The target is a DOMON domain-containing protein from Cyanophyceae, possibly a single domain of the full protein. Its binding site combines a stretch of strand with neighbouring loops rich in arginine.

Target sequence: MAKKVVGIHLVCRQRLRVEELGNGKFKSGHWKIAESSANTAQYLALHESKNQPSYKQGIIEKWERSSERPDRIIFYVKATDEQKEWVGGGTGEKGYLWSDE

The binder is a nanobody, which starts as: EVQLVESGGGVVQPGRSLRLSCAASGFAISKHVVHWVRQAPGKGLEWIGNIGSLGITDYNPSLKSLVTISRDDSTNTLYLQMNSLRAEDTAIYYCARVNDYYDDDDDYLAGISWGKGTLVTVSS

Structure prediction before any mutation:
Amino acid sequence: MAKKVVGIHLVCRQRLRVEELGNGKFKSGHWKIAESSANTAQYLALHESKNQPSYKQGIIEKWERSSERPDRIIFYVKATDEQKEWVGGGTGEKGYLWSDE
Amino acid sequence: EVQLVESGGGVVQPGRSLRLSCAASGFAISKHVVHWVRQAPGKGLEWIGNIGSLGITDYNPSLKSLVTISRDDSTNTLYLQMNSLRAEDTAIYYCARVNDYYDDDDDYLAGISWGKGTLVTVSS
């Protein structure tokens, strides 16, 4: 079984890439994320910094390419209440949770 | 070119109200999420709130009872109404929009358009 991305963690300071859509939904973009990761990811978690739990998180319902930056992705998310701890050991502002199998 | 120009600041007595404006050009504010942030002397940036393309507002929970964000699409202008002003509300107030052409691998703030800010001083 090949491992796949199941969760995406992003640093999103000052809520600047969060737009409320109503009915417990929000969108967040224009992120430079590989399509393969976007296709398999189940959740998105947004953090003020890597050493703080997420302040906004939820189940990814769909994504689309940014019309202004076609190399970028916009996630559409149903918000959930369970905060996530940061995942990923790299130096960048992106972290991935991978499947066990 | 995306430009944002804040105005309406000044000296105001505690307990009074003030309305700030943000004139936008180079994009339609009705099509983007646009934010208000502030910076008190010697402190970091504090997010106040935003209004998105659907007209839905979101606010910093610590400020939501004191502020209201609105916009006028016909003049492409964003507003911040502040009520019951306190000395701790003394700050430079900025409106901001994320530019879609910055590289995510750079510093986060490099991809943000803001104005020069408008100073609000709450003083008796």

Numbering is sequential along each chain and follows no antibody scheme. Initially, the binder's CDR1 and CDR2 loops lie along target Arg15 to Leu21, while CDR3 reaches target Cys12, Arg13, Leu16, Arg17, His30, Glu68 and Arg69. All structures and binding outcomes here come from computation rather than experiment. Each trial modifies the best design so far, called the parent sequence, and is compared with it.

## Trial 1: Positions 32 and 101

The binder takes arginine in place of His32 and tryptophan in place of Tyr101, a pair predicted to be neutral. Arg32 turns a marginal contact with target Glu68 into a salt bridge. Trp101, however, only grazes target Arg69, where tyrosine offers close contact and a backbone hydrogen bond. Gain and loss may cancel, and neither substitution is kept.

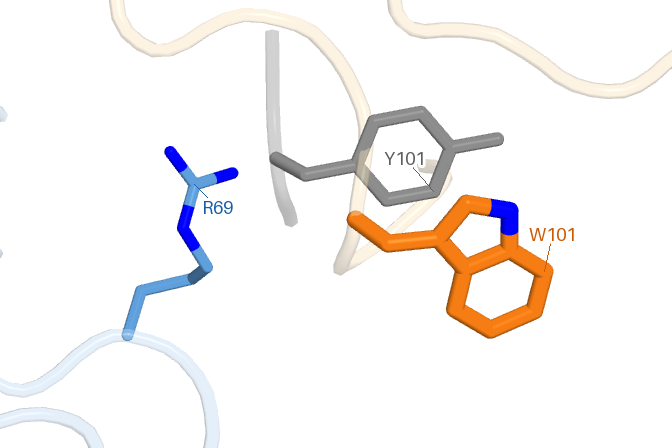
Tryptophan in place of Tyr101 beside target Arg69, with the old side chain gray, the new one orange and the target blue. Each close-up shows one of several predicted models, with close polar atoms joined by dashes; the text counts only contacts that most of the models share.

## Trial 2: Positions 50 and 102

With arginine in place of Asn50 and leucine in place of Tyr102, predicted binding is far weaker. Asn50 hydrogen-bonds to the backbone of target Val18, whereas Tyr102 hardly reaches target Arg69. The variant cannot be placed reliably, so its contacts are unknown. A long arginine may fit poorly against the strand, but the two effects cannot be separated.

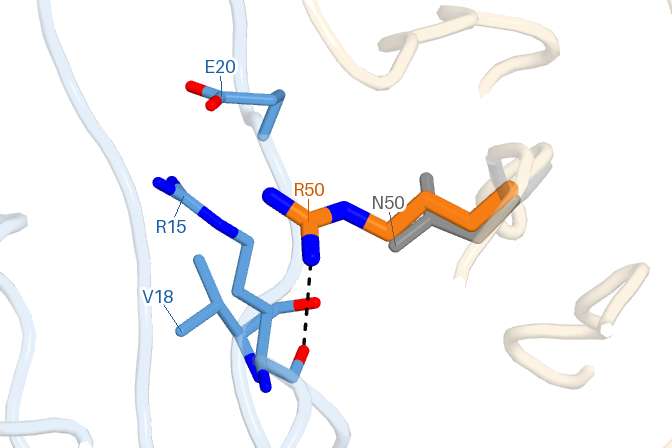
Arginine in place of Asn50, with target Arg15, Val18 and Glu20.

## Trial 3: Positions 100 and 109

Glutamate in place of Asp100, together with tyrosine in place of Leu109, is expected to enhance affinity. Asp100 hydrogen-bonds to target His30 and Arg69 but lies near the like-charged target Glu68. The longer glutamate forms a salt bridge with that arginine. Tyr109 rests against target Arg13, where leucine has no lasting contact. Either change could account for the gain, and both enter the parent sequence.

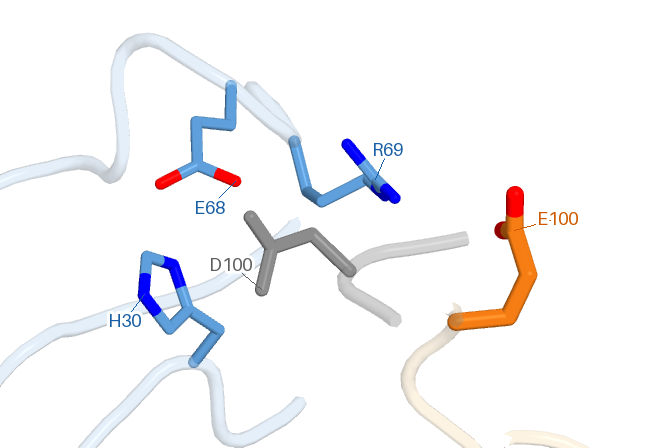
Glutamate in place of Asp100, with target His30, Glu68 and Arg69.

## Trial 4: Position 104

Threonine in place of Asp104 comes out ahead in the prediction and is retained. The residue itself merely trades a glancing contact with target Glu93 for one with target Arg72. Its neighbour, binder Asp103, gains a backbone hydrogen bond to target Arg69 and settles against target Arg72. The benefit therefore seems indirect, perhaps through a better-seated CDR3.

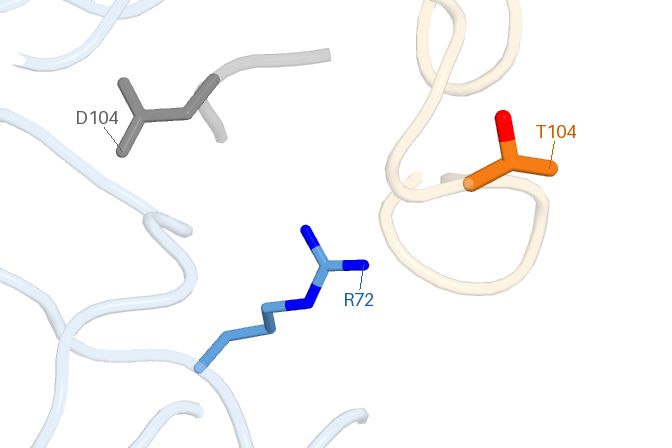
Threonine in place of Asp104 near target Arg72, with the old binder laid onto the new pose.

## Trial 5: Position 112

Leucine in place of Ile112 is predicted to be strongly deleterious. Both isomers touch target Leu16, so the local contact does not explain the result. Elsewhere, binder Asp103 loses its salt bridge to target Arg17 and its hydrogen bond to target Arg69. Moving a single methyl branch may be enough to disturb the rest of CDR3.

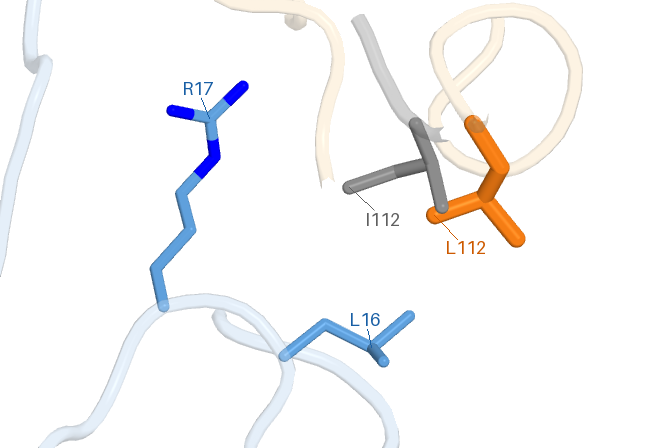
Leucine in place of Ile112, with target Leu16 and Arg17.

## Trial 6: Position 56

Glutamate in place of Ile56 is expected to reduce affinity sharply. This CDR2 isoleucine lies against target Glu20 and Leu21. Glutamate stays beside the former but exchanges the leucine for target Gly22. Giving up a hydrophobic partner while bringing two acids together is the likely cost, and new framework hydrogen bonds to target Gln14 do not make up for it.

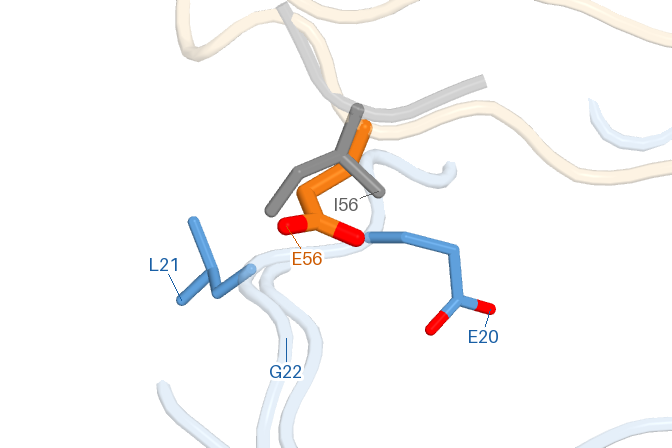
Glutamate in place of Ile56, with target Glu20, Leu21 and Gly22.

## Trial 7: Position 101

The variant with aspartate in place of Tyr101 underperforms in silico. In this parent sequence the tyrosine only brushes target Arg69, and aspartate does no more despite its complementary charge. Meanwhile, binder Asp103 loses interactions with target Arg17, Arg69 and Arg72, suggesting that position 101 helps to shape the loop.

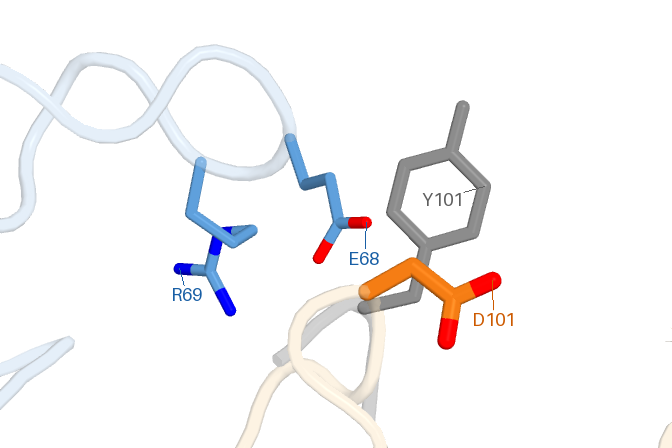
Aspartate in place of Tyr101, near target Glu68 and Arg69.

## Trial 8: Position 108

Asparagine in place of Tyr108 makes predicted binding much weaker. The tyrosine spreads across target Cys12, Arg13 and Leu16 and hydrogen-bonds to the backbone of that arginine. Asparagine contacts target Trp31 instead. A small amide can form hydrogen bonds, but it apparently lacks the reach and surface to cover this patch.

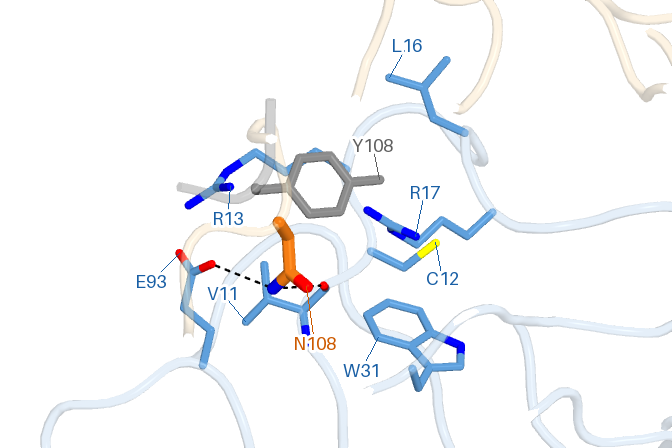
Asparagine in place of Tyr108, among target residues including Cys12, Arg13, Leu16 and Trp31.

## Trial 9: Position 109

Aspartate in place of Tyr109 comes out behind in the prediction. Tyrosine leans on target Arg13 and hydrogen-bonds to target Gln14, and aspartate replaces both interactions with a salt bridge to the arginine. Charged groups must shed water to pair, so the bridge may be worth less than the contacts it displaces.

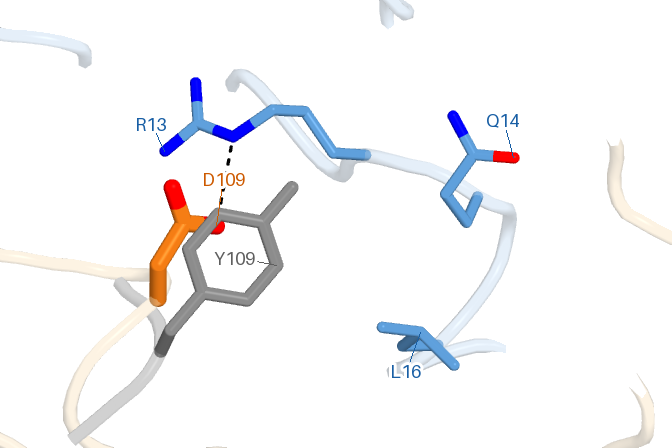
Aspartate in place of Tyr109, with target Arg13, Gln14 and Leu16.

## Trial 10: Positions 56 and 108

Combining valine in place of Ile56 with arginine in place of Tyr108 is predicted to be highly deleterious. Valine still meets target Glu20 but no longer reaches target Leu21. Arg108 forms a salt bridge with target Glu93, yet gives up target Cys12 and Leu16 and puts positive charge beside target Arg13. Both substitutions plausibly hurt, in unknown proportions.

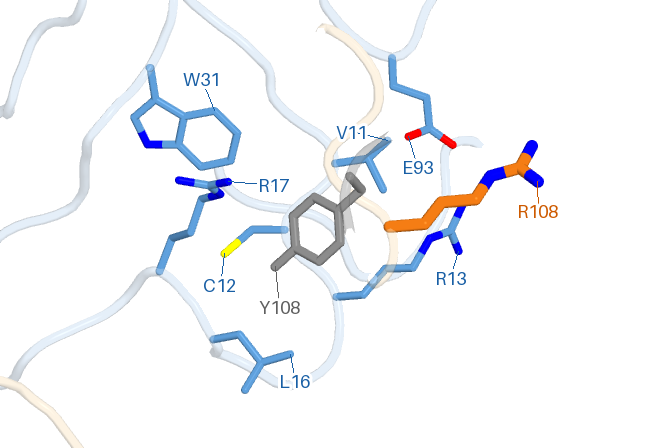
Arginine in place of Tyr108, among target residues including Cys12, Arg13, Leu16 and Glu93.

## Trial 11: Position 54

Tryptophan in place of Leu54 is expected to reduce affinity. The binder's leucine sits against target Leu21, a simple pairing of aliphatic side chains, while tryptophan only skims it. The large, rigid ring probably cannot adopt the same fit, leaving its extra hydrophobic surface unused.

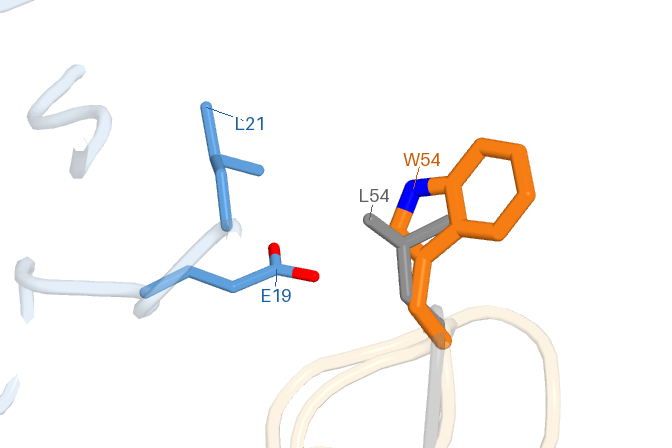
Tryptophan in place of Leu54, with target Glu19 and Leu21.

## Trial 12: Position 53

With arginine in place of Ser53, predicted binding is weaker. Serine hydrogen-bonds to target Glu19 through both backbone and side chain. Arginine keeps the backbone bond and forms a salt bridge, but also approaches the positive target Lys27. That repulsion, along with lost CDR3 interactions at target Arg17 and Arg69, may outweigh the new ion pair.

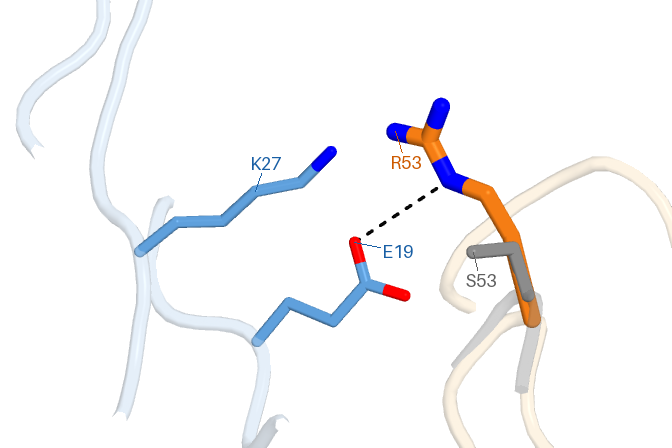
Arginine in place of Ser53, with target Glu19 and Lys27.

## Trial 13: Positions 54 and 56

A design with valine in place of Leu54 and threonine in place of Ile56 underperforms by a wide margin in silico. Both original residues contact target Leu21, and neither replacement does. Val54 lightly touches target Glu19 and Glu20, and Thr56 retains only target Glu20. Shortening both side chains seems to release CDR2's hydrophobic grip.

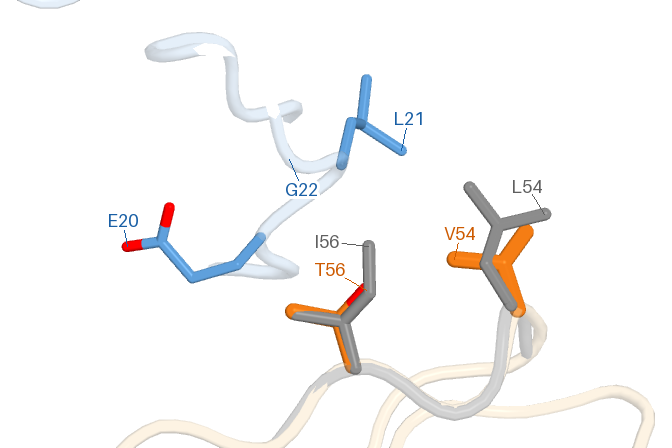
Valine in place of Leu54 and threonine in place of Ile56, with target Glu20, Leu21 and Gly22.

## Trial 14: Position 56

Methionine in place of Ile56 is predicted to be deleterious. It preserves the contact with target Glu20 but loses target Leu21, as glutamate, valine and threonine do. Since methionine is both nonpolar and long, the position appears to depend on isoleucine's particular combination of branching and reach.

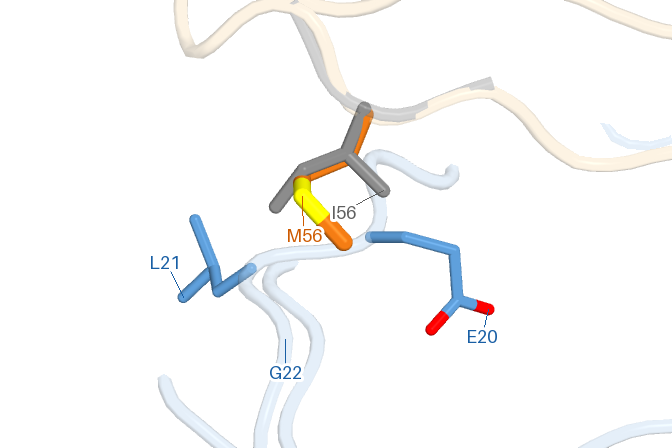
Methionine in place of Ile56, with target Glu20, Leu21 and Gly22.

## Trial 15: Position 100

Histidine in place of Glu100 falls behind in the prediction. In the current parent sequence, glutamate nestles among target His30, Glu68 and Arg69, with a backbone hydrogen bond to the arginine. Histidine holds no consistent contact, the binder shifts, and its Asp103 loses interactions with target Arg69 and Arg72. An acid here probably helps anchor CDR3 to this loop.

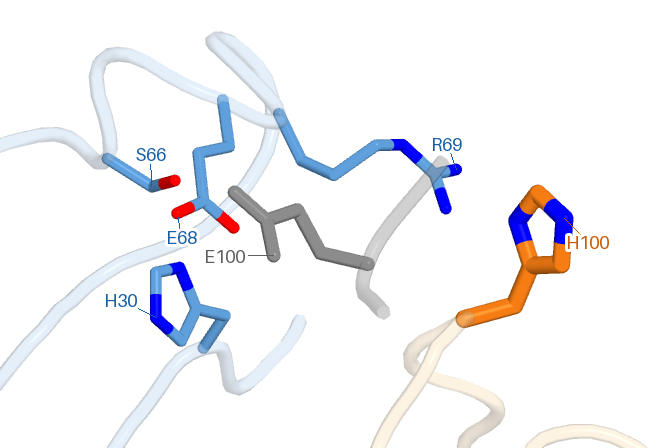
Histidine in place of Glu100, with target His30, Ser66, Glu68 and Arg69.

## Trial 16: Position 108

Isoleucine in place of Tyr108 is expected to reduce affinity greatly. It still touches target Arg13, but the hydrogen bond to that residue's backbone disappears, as do the contacts with target Cys12 and Leu16. Taken with the asparagine and arginine variants, this suggests a need for tyrosine's broad ring and hydrogen-bonding ability together.

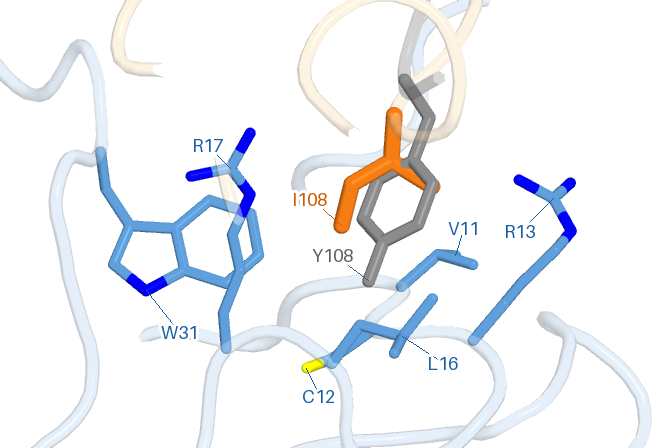
Isoleucine in place of Tyr108, among target residues including Cys12, Arg13 and Leu16.

## Trial 17: Position 33

Asparagine in place of Val33 outperforms the parent sequence in silico and is carried forward. This CDR1 residue keeps its contact with target Glu19 and adds a hydrogen bond to the backbone of target Val18. Binder Tyr109 also gains contact with target Leu16. The short amide likely helps by satisfying an exposed backbone group on the strand without sacrificing fit.

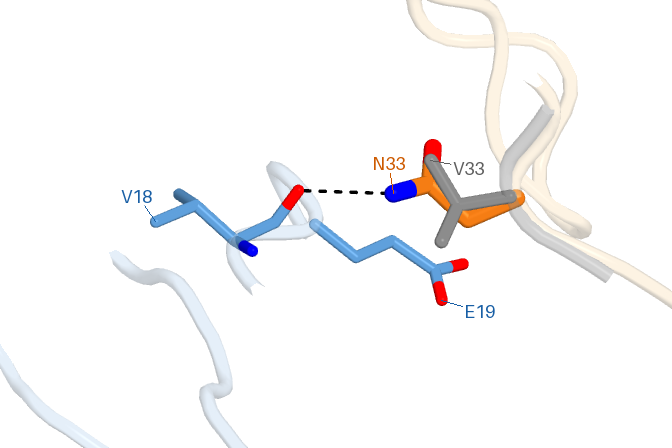
Asparagine in place of Val33, with target Val18 and Glu19.

## Trial 18: Position 32

Tyrosine in place of His32 leaves predicted binding essentially unchanged and is not adopted. Histidine has no stable target contact in this parent sequence, and tyrosine only grazes target Glu68. As with the neutral pair containing Arg32, the result fits a position at the rim of the interface.

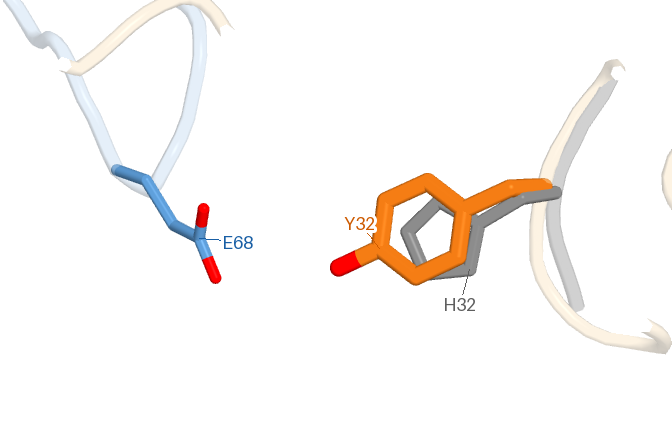
Tyrosine in place of His32, near target Glu68.

## What the target wants

The best design overall is: EVQLVESGGGVVQPGRSLRLSCAASGFAISKHNVHWVRQAPGKGLEWIGNIGSLGITDYNPSLKSLVTISRDDSTNTLYLQMNSLRAEDTAIYYCARVNEYYDTDDDYYAGISWGKGTLVTVSS

It carries Asn33, Glu100, Thr104 and Tyr109. Its predicted binding is far stronger than that of the starting nanobody, and its interface is modelled with confidence.

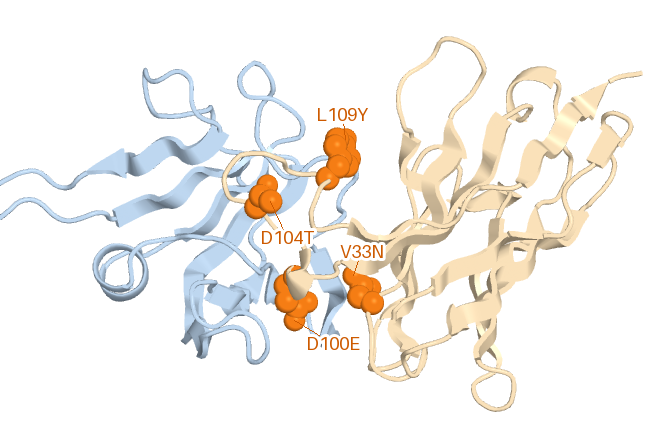
The whole final complex, with the target pale blue, the binder pale orange and the side chains that differ from the start as orange spheres.

Along the target's strand and the residues leading into it, the predictions favor compact polar side chains. Binder Asn33 and Asn50 hydrogen-bond to the backbone of target Val18, binder His35 to that of target Leu16, and binder Ser53 to target Glu19.

Around the target's two interface leucines, they favor closely matched shapes. Binder Leu54 and Ile56 cover target Leu21, while binder Ile112 and the aromatic Tyr108 and Tyr109 gather around target Leu16, with both tyrosines also lying against target Arg13.

Facing the basic loops, they favor well-placed acids. Binder Glu100 sits against target Arg69, and binder Asp103 pairs with target Arg17 and Arg72, apparently helped by the neutral Thr104 beside it. Binder Asp58 and Asp105 add modelled salt bridges, although, like His35 and Asp103, they are never varied.

The predictions argue against replacing the binder's interface tyrosines, reshaping its aliphatic residues at 54, 56 and 112, or putting arginine where small polar residues meet the strand. They also discourage adding a charge merely because an opposite charge is near, especially when it costs an existing close fit.